The target is an NlpE C-terminal OB domain-containing protein from Lysobacter: MNAARPLLLVAGLAATTTACATTPPAPTTTVRGQYVYMDGSHVLRPCGNATALWVVGDEDALEPLRTRSTAKSMAVGLPNQGVYAEVSGVLEPSDAVGYPQKLRATAADRLSDTLPETCAAG

The starting binder is a nanobody: ELQLVESGGGLVQAGGSLTVSCAASGRALGDFDMGWSRQAPGKERELVAVISSNGVTFYADTVKGRFTISRDNAKNTLYLQMNSLKPEDTAMYYCAALEGDSSFQVYWGQGTQVTVSG

The site is a largely helical stretch of the target, running from acidic Glu59 and Glu63, past Arg66 and Arg68, to nonpolar Ala71 and Met74 and a loop carrying Gly77 and Pro79. Numbering is sequential along each chain, not an antibody scheme. All structures and binding changes here are computed, not measured. Each candidate makes swaps in the parent, the best binder so far.

Problem. Binder Asn54, in CDR2, hydrogen-bonds to target Glu59 and Glu63, while Gly100, in CDR3, grazes target Tyr37 and Arg66. How does p.Asn54Arg with p.Gly100Ala fare?

Solution. The candidate outperforms the start in silico and becomes the parent. Arg54 forms a salt bridge with target Glu59, and Ala100 makes a backbone hydrogen bond to target Arg66. A positive charge plausibly suits this acidic patch, though either swap could contribute.

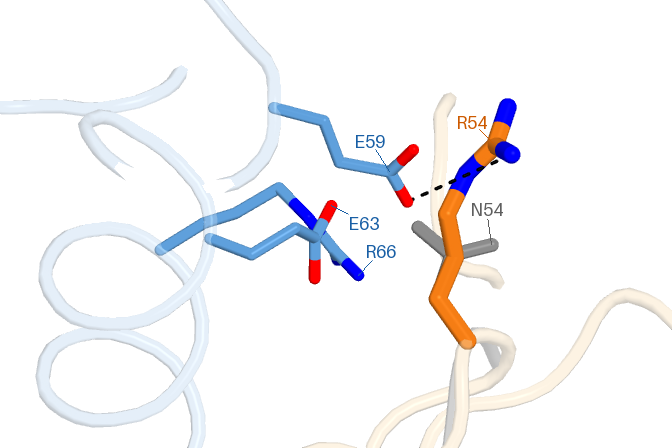
The p.Asn54Arg swap is shown with the old side chain gray, the new one orange, and target Glu59, Glu63 and Arg66 blue. Each close-up shows one of several predicted models, with close polar atoms joined by dashes; a bond that most other predictions lack is treated as absent in the text.

Problem. Binder Phe58, in CDR2, rests against target Arg68 and Ala71. What does p.Phe58Glu do?

Solution. Computed binding goes down sharply, and the complex cannot be reliably modelled. Despite the nearby arginine, this spot probably needs nonpolar surface more than an opposite charge.

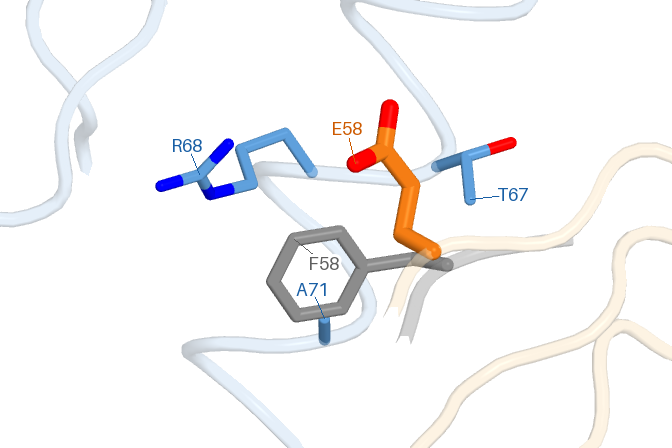
Target Thr67, Arg68 and Ala71 appear with p.Phe58Glu.

Problem. Binder Met34, in CDR1, only brushes target Met74. What follows from p.Met34Ile?

Solution. The swap is predicted to be harmful. Ile34 keeps the same marginal contact, so the interface does not explain the loss.

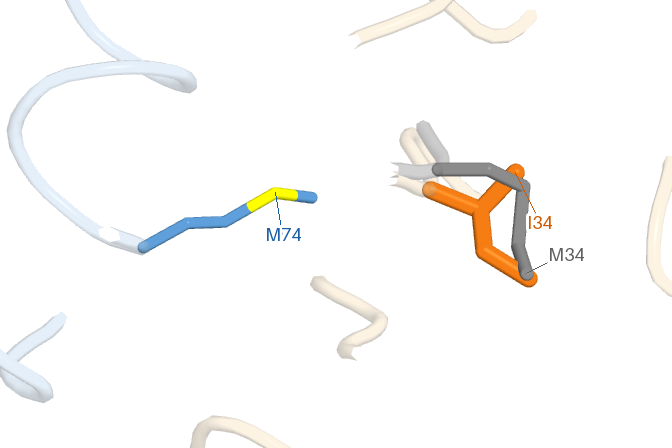
The p.Met34Ile swap is drawn with target Met74.

Problem. Val56, in CDR2, lies against target Glu63 and Thr67, and Leu98, in CDR3, against target Met74. How does p.Val56Arg with p.Leu98Gln compare?

Solution. It underperforms the parent in silico. Arg56 meets target Glu63 and Pro64 without a salt bridge, and Gln98 shifts to target Thr70. Binder Val106 and Trp108 gain contact with target Ser73 and Gly77, respectively. Burying an unpaired charge or withdrawing leucine from the methionine could be responsible.

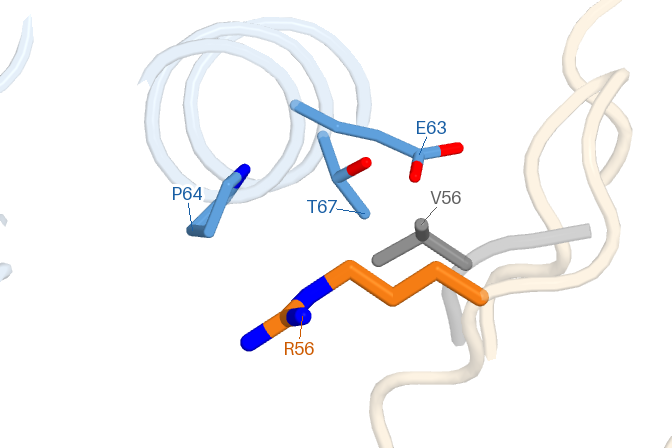
This view shows p.Val56Arg with target Glu63, Pro64 and Thr67.

Problem. The ring of binder Phe58 contacts target Arg68 and Ala71. What is the effect of p.Phe58Met?

Solution. It is predicted to be harmless, with no real gain, so the parent stays. Met58 lies along target Thr67 and Arg68, suggesting that a flexible nonpolar chain can stand in for the ring.

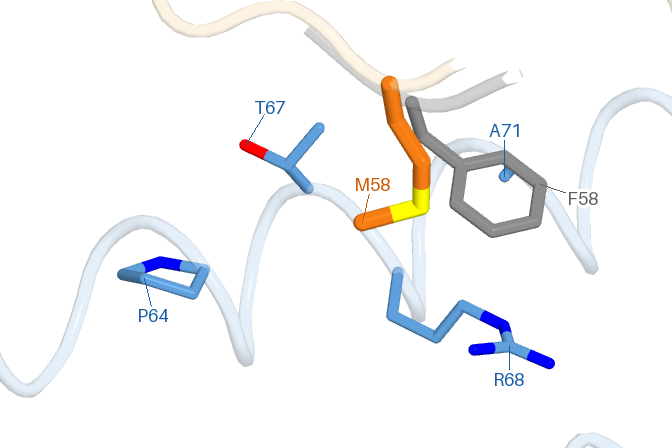
Target Pro64, Thr67, Arg68 and Ala71 frame p.Phe58Met.

Problem. In CDR2, Ser52 hydrogen-bonds to target Glu63 and touches target Thr67, and Val56 leans on both. What comes of p.Ser52Asp with p.Val56His?

Solution. The pair is computed to be strongly unfavorable, leaving no trustworthy arrangement to inspect. Asp52 may repel the glutamate that serine bonded to, but the histidine's share is unknown.

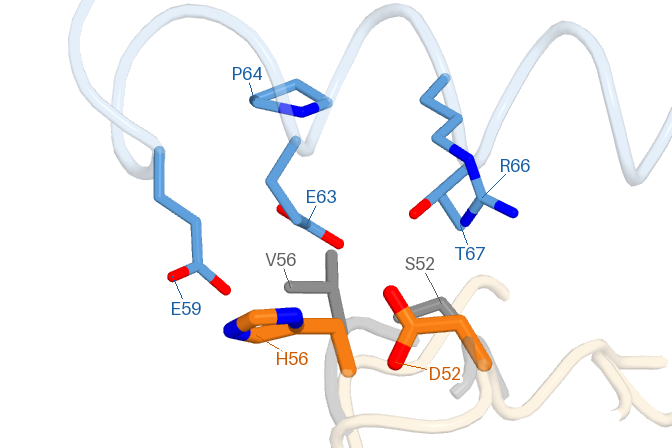
Both p.Ser52Asp and p.Val56His appear with target Glu59, Glu63 and Thr67.

Problem. Gly35, in CDR1, skims target Met74, and Ser103, in CDR3, lightly contacts target Pro79 and Asn80. What happens with p.Gly35Leu plus p.Ser103Met?

Solution. The candidate underperforms badly in silico, and its placement is uncertain. Both swaps add bulk, so crowding at either position is possible.

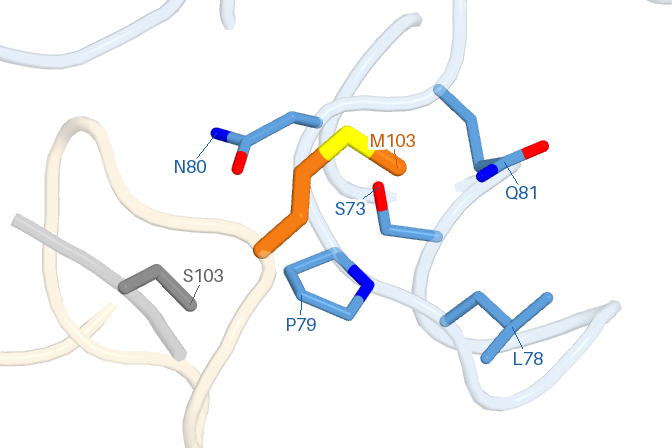
Overlaid on the parent's pose, p.Ser103Met is shown near target Leu78, Pro79 and Asn80.

Problem. Binder Val106, in CDR3, sits against Gly77 in the target's loop. How does p.Val106Ile fare?

Solution. Computed binding goes up substantially, and this becomes the parent. Ile106 reaches target Ser73 and Leu78 as well as Gly77, although binder Ala100 loses its backbone bond to target Arg66. The extra carbon likely fills space where the helix gives way to the loop.

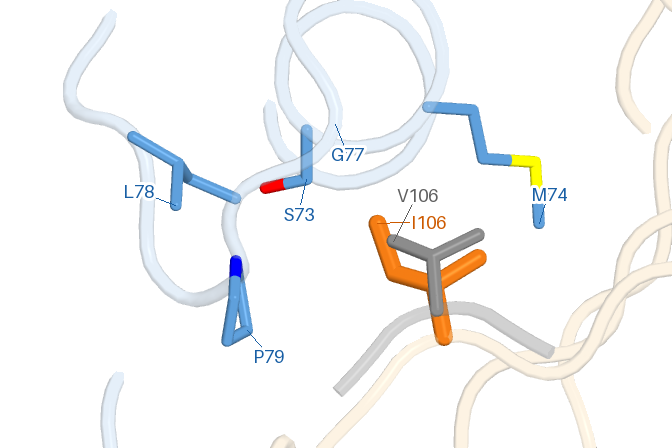
The p.Val106Ile swap is shown among target Ser73, Met74, Gly77, Leu78 and Pro79.

Problem. Binder Gly35 has only slight contact with target Met74. What does p.Gly35Glu do?

Solution. It is predicted to be very harmful, and no dependable complex emerges. There may be no room for a side chain here, and a charge would poorly match methionine.

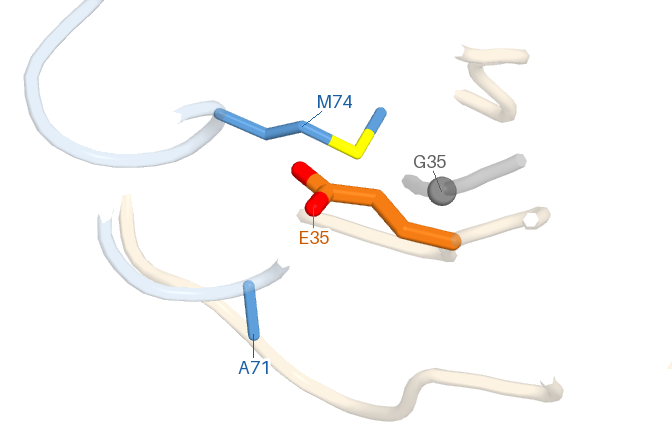
Target Ala71 and Met74 accompany p.Gly35Glu.

Problem. Binder Phe58 covers target Arg68 and Ala71, while Ala96, in CDR3, abuts target Met74. How does p.Phe58Tyr with p.Ala96Tyr compare?

Solution. Computed binding goes down steeply, with the docking unresolved. Position 58 gains only a hydroxyl and position 96 a whole ring, which makes crowding at 96 a reasonable but unproven explanation.

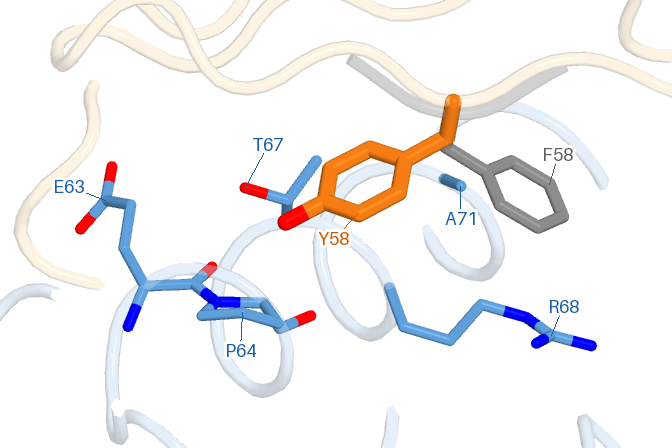
Placed on the parent's pose, p.Phe58Tyr appears with target Thr67, Arg68 and Ala71.

Problem. Binder Phe104, in CDR3, just reaches target Pro79. What follows from p.Phe104Tyr?

Solution. Computed binding is essentially unchanged, and the parent is kept. Tyr104 touches and hydrogen-bonds to target Asp39, and the binder's framework Trp108 gains contact with target Met74. The new bond may only repay the cost of displacing water from its partners.

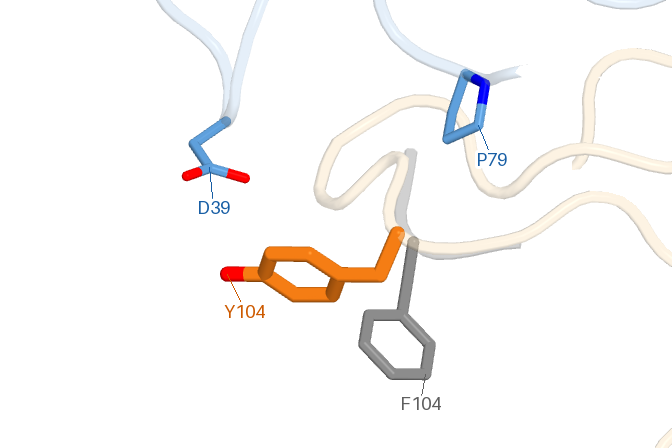
This close-up shows p.Phe104Tyr with target Asp39 and Pro79.

Problem. Binder Gly35 lies at the fringe of target Met74. What is the effect of the nonpolar swap p.Gly35Phe?

Solution. It is computed to be highly unfavorable and yields no credible binding geometry. Since acidic and aromatic replacements each fare poorly alone, the likely requirement is glycine's small size or backbone freedom.

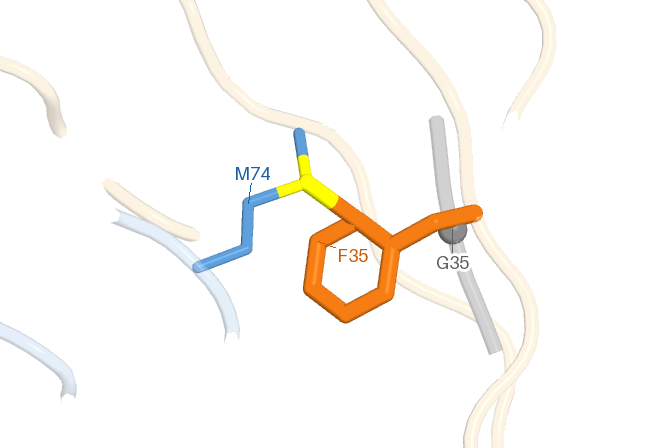
Target Met74 is drawn beside p.Gly35Phe.

Problem. Binder Arg54 makes a salt bridge with target Glu59 and touches target Glu63. What does the reversion p.Arg54Asn do?

Solution. The candidate underperforms in silico. Asn54 hydrogen-bonds to both glutamates, and binder Val50 gains contact with target Thr70, but the salt bridge is gone. This isolates position 54 and suggests that charge pairing is worth more here than neutral hydrogen bonding.

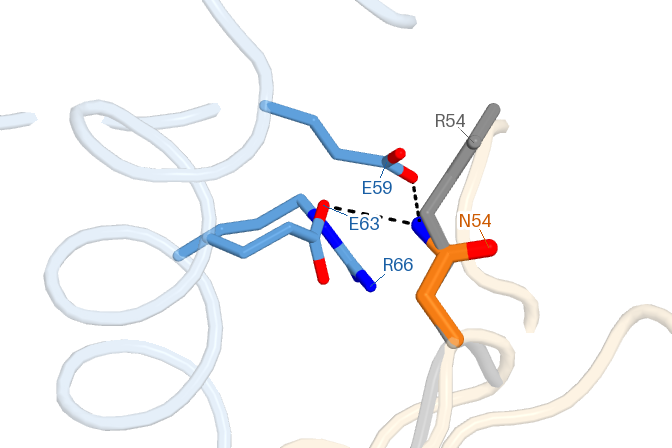
The p.Arg54Asn swap appears with target Glu59, Glu63 and Arg66.

Problem. Binder Gly35 grazes target Met74, and binder Ile106 nestles against target Ser73, Gly77 and Leu78. What comes of p.Gly35Tyr with p.Ile106Tyr?

Solution. Together they are predicted to be severely harmful, and the contacts cannot be assigned with confidence. Losing Gly35 could suffice, so tyrosine at 106 cannot be judged separately.

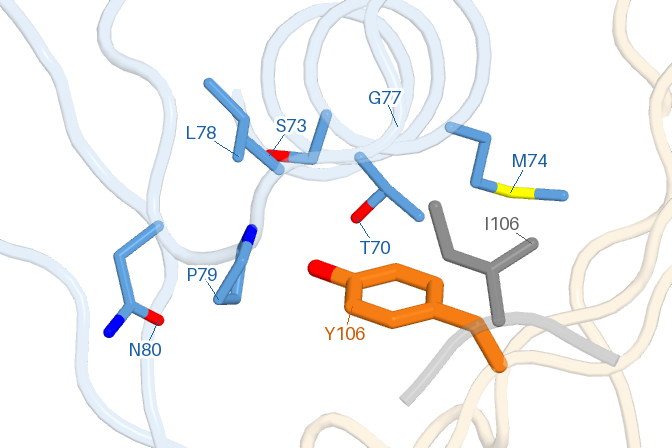
Target Ser73, Met74, Gly77 and Leu78 are shown around p.Ile106Tyr.

Problem. Binder Met34 hardly meets target Met74, while binder Val56 contacts target Glu63 and Thr67. How does p.Met34Tyr with p.Val56Leu fare?

Solution. Computed binding goes down. Tyr34 remains peripheral, and Leu56 adds target Pro64. Binder Leu98 and Trp108 pick up target Thr70 and Met74, respectively, while binder Ser52 loses target Thr67. These contacts offer no clear cause, though replacing Met34 may again disturb the nanobody's own packing.

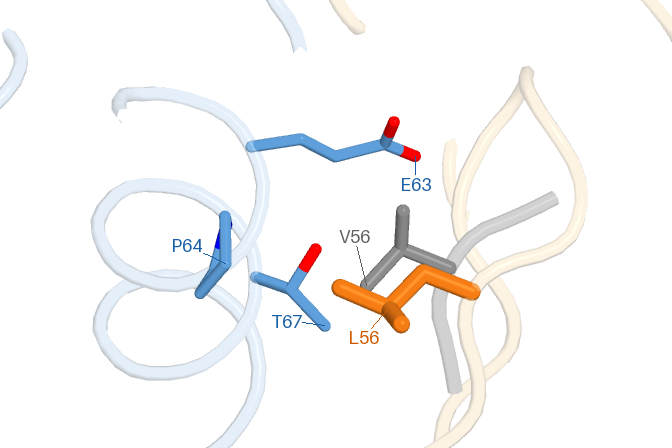
This view shows p.Val56Leu with target Glu63, Pro64 and Thr67.

Problem. Binder Val56 rests on target Glu63 and Thr67. What happens with p.Val56Tyr?

Solution. The swap is predicted to be helpful and is carried forward. Tyr56 hydrogen-bonds to target Glu59 and Asp60 and lies against Glu59, Glu63 and Pro64. Binder Val50 gains target Thr70, while binder Ser52 loses target Thr67. The ring probably covers the helix while delivering its hydroxyl to acids beyond valine's reach.

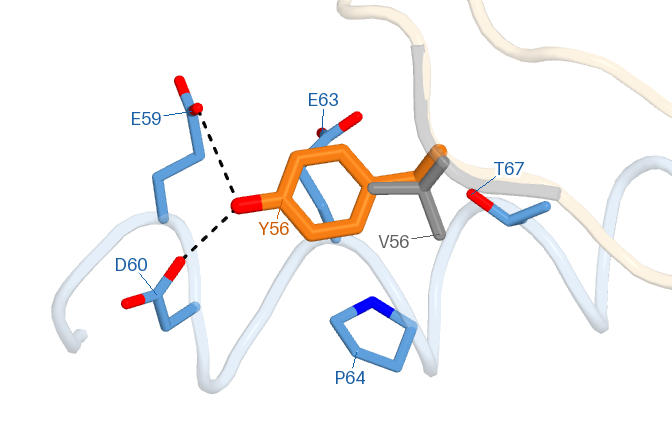
The p.Val56Tyr swap is drawn with target Glu59, Asp60, Glu63, Pro64 and Thr67.

The best design overall carries p.Asn54Arg, p.Val56Tyr, p.Gly100Ala and p.Val106Ile. It far outperforms the start in silico, with a confidently predicted interface.

Its sequence is: ELQLVESGGGLVQAGGSLTVSCAASGRALGDFDMGWSRQAPGKERELVAVISSRGYTFYADTVKGRFTISRDNAKNTLYLQMNSLKPEDTAMYYCAALEADSSFQIYWGQGTQVTVSG

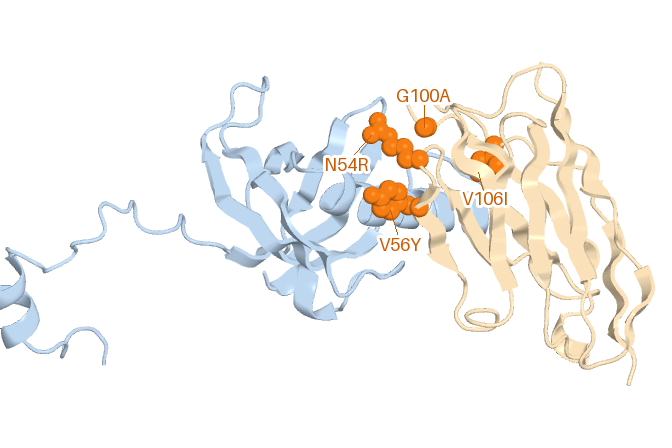
The whole complex shows the target in pale blue and the binder in pale orange, with side chains that differ from the start as orange spheres.

At the target's acidic patch of Glu59, Asp60 and Glu63, the predictions favor a CDR2 offering positive charge and hydrogen-bond donors: arginine at 54, tyrosine at 56 and the retained Ser52. Further along, they favor nonpolar side chains, with phenylalanine or methionine at binder position 58 beside target Arg68, and isoleucine at 106 against target Gly77 and Leu78.

The modelled interface also rests on binder Asp33 pairing with target Arg66, binder Leu47 and Val50 covering target Ala71, and binder Ala96 meeting target Met74. Binder Ala100 and Asp101 hydrogen-bond to target Tyr37, though the alanine's own benefit is untested.

The predictions argue for keeping binder Gly35 and Met34 and avoiding an acid at 58. Less certainly, because those swaps come paired with others, they also argue against an acid at 52 and a bulky ring at 96.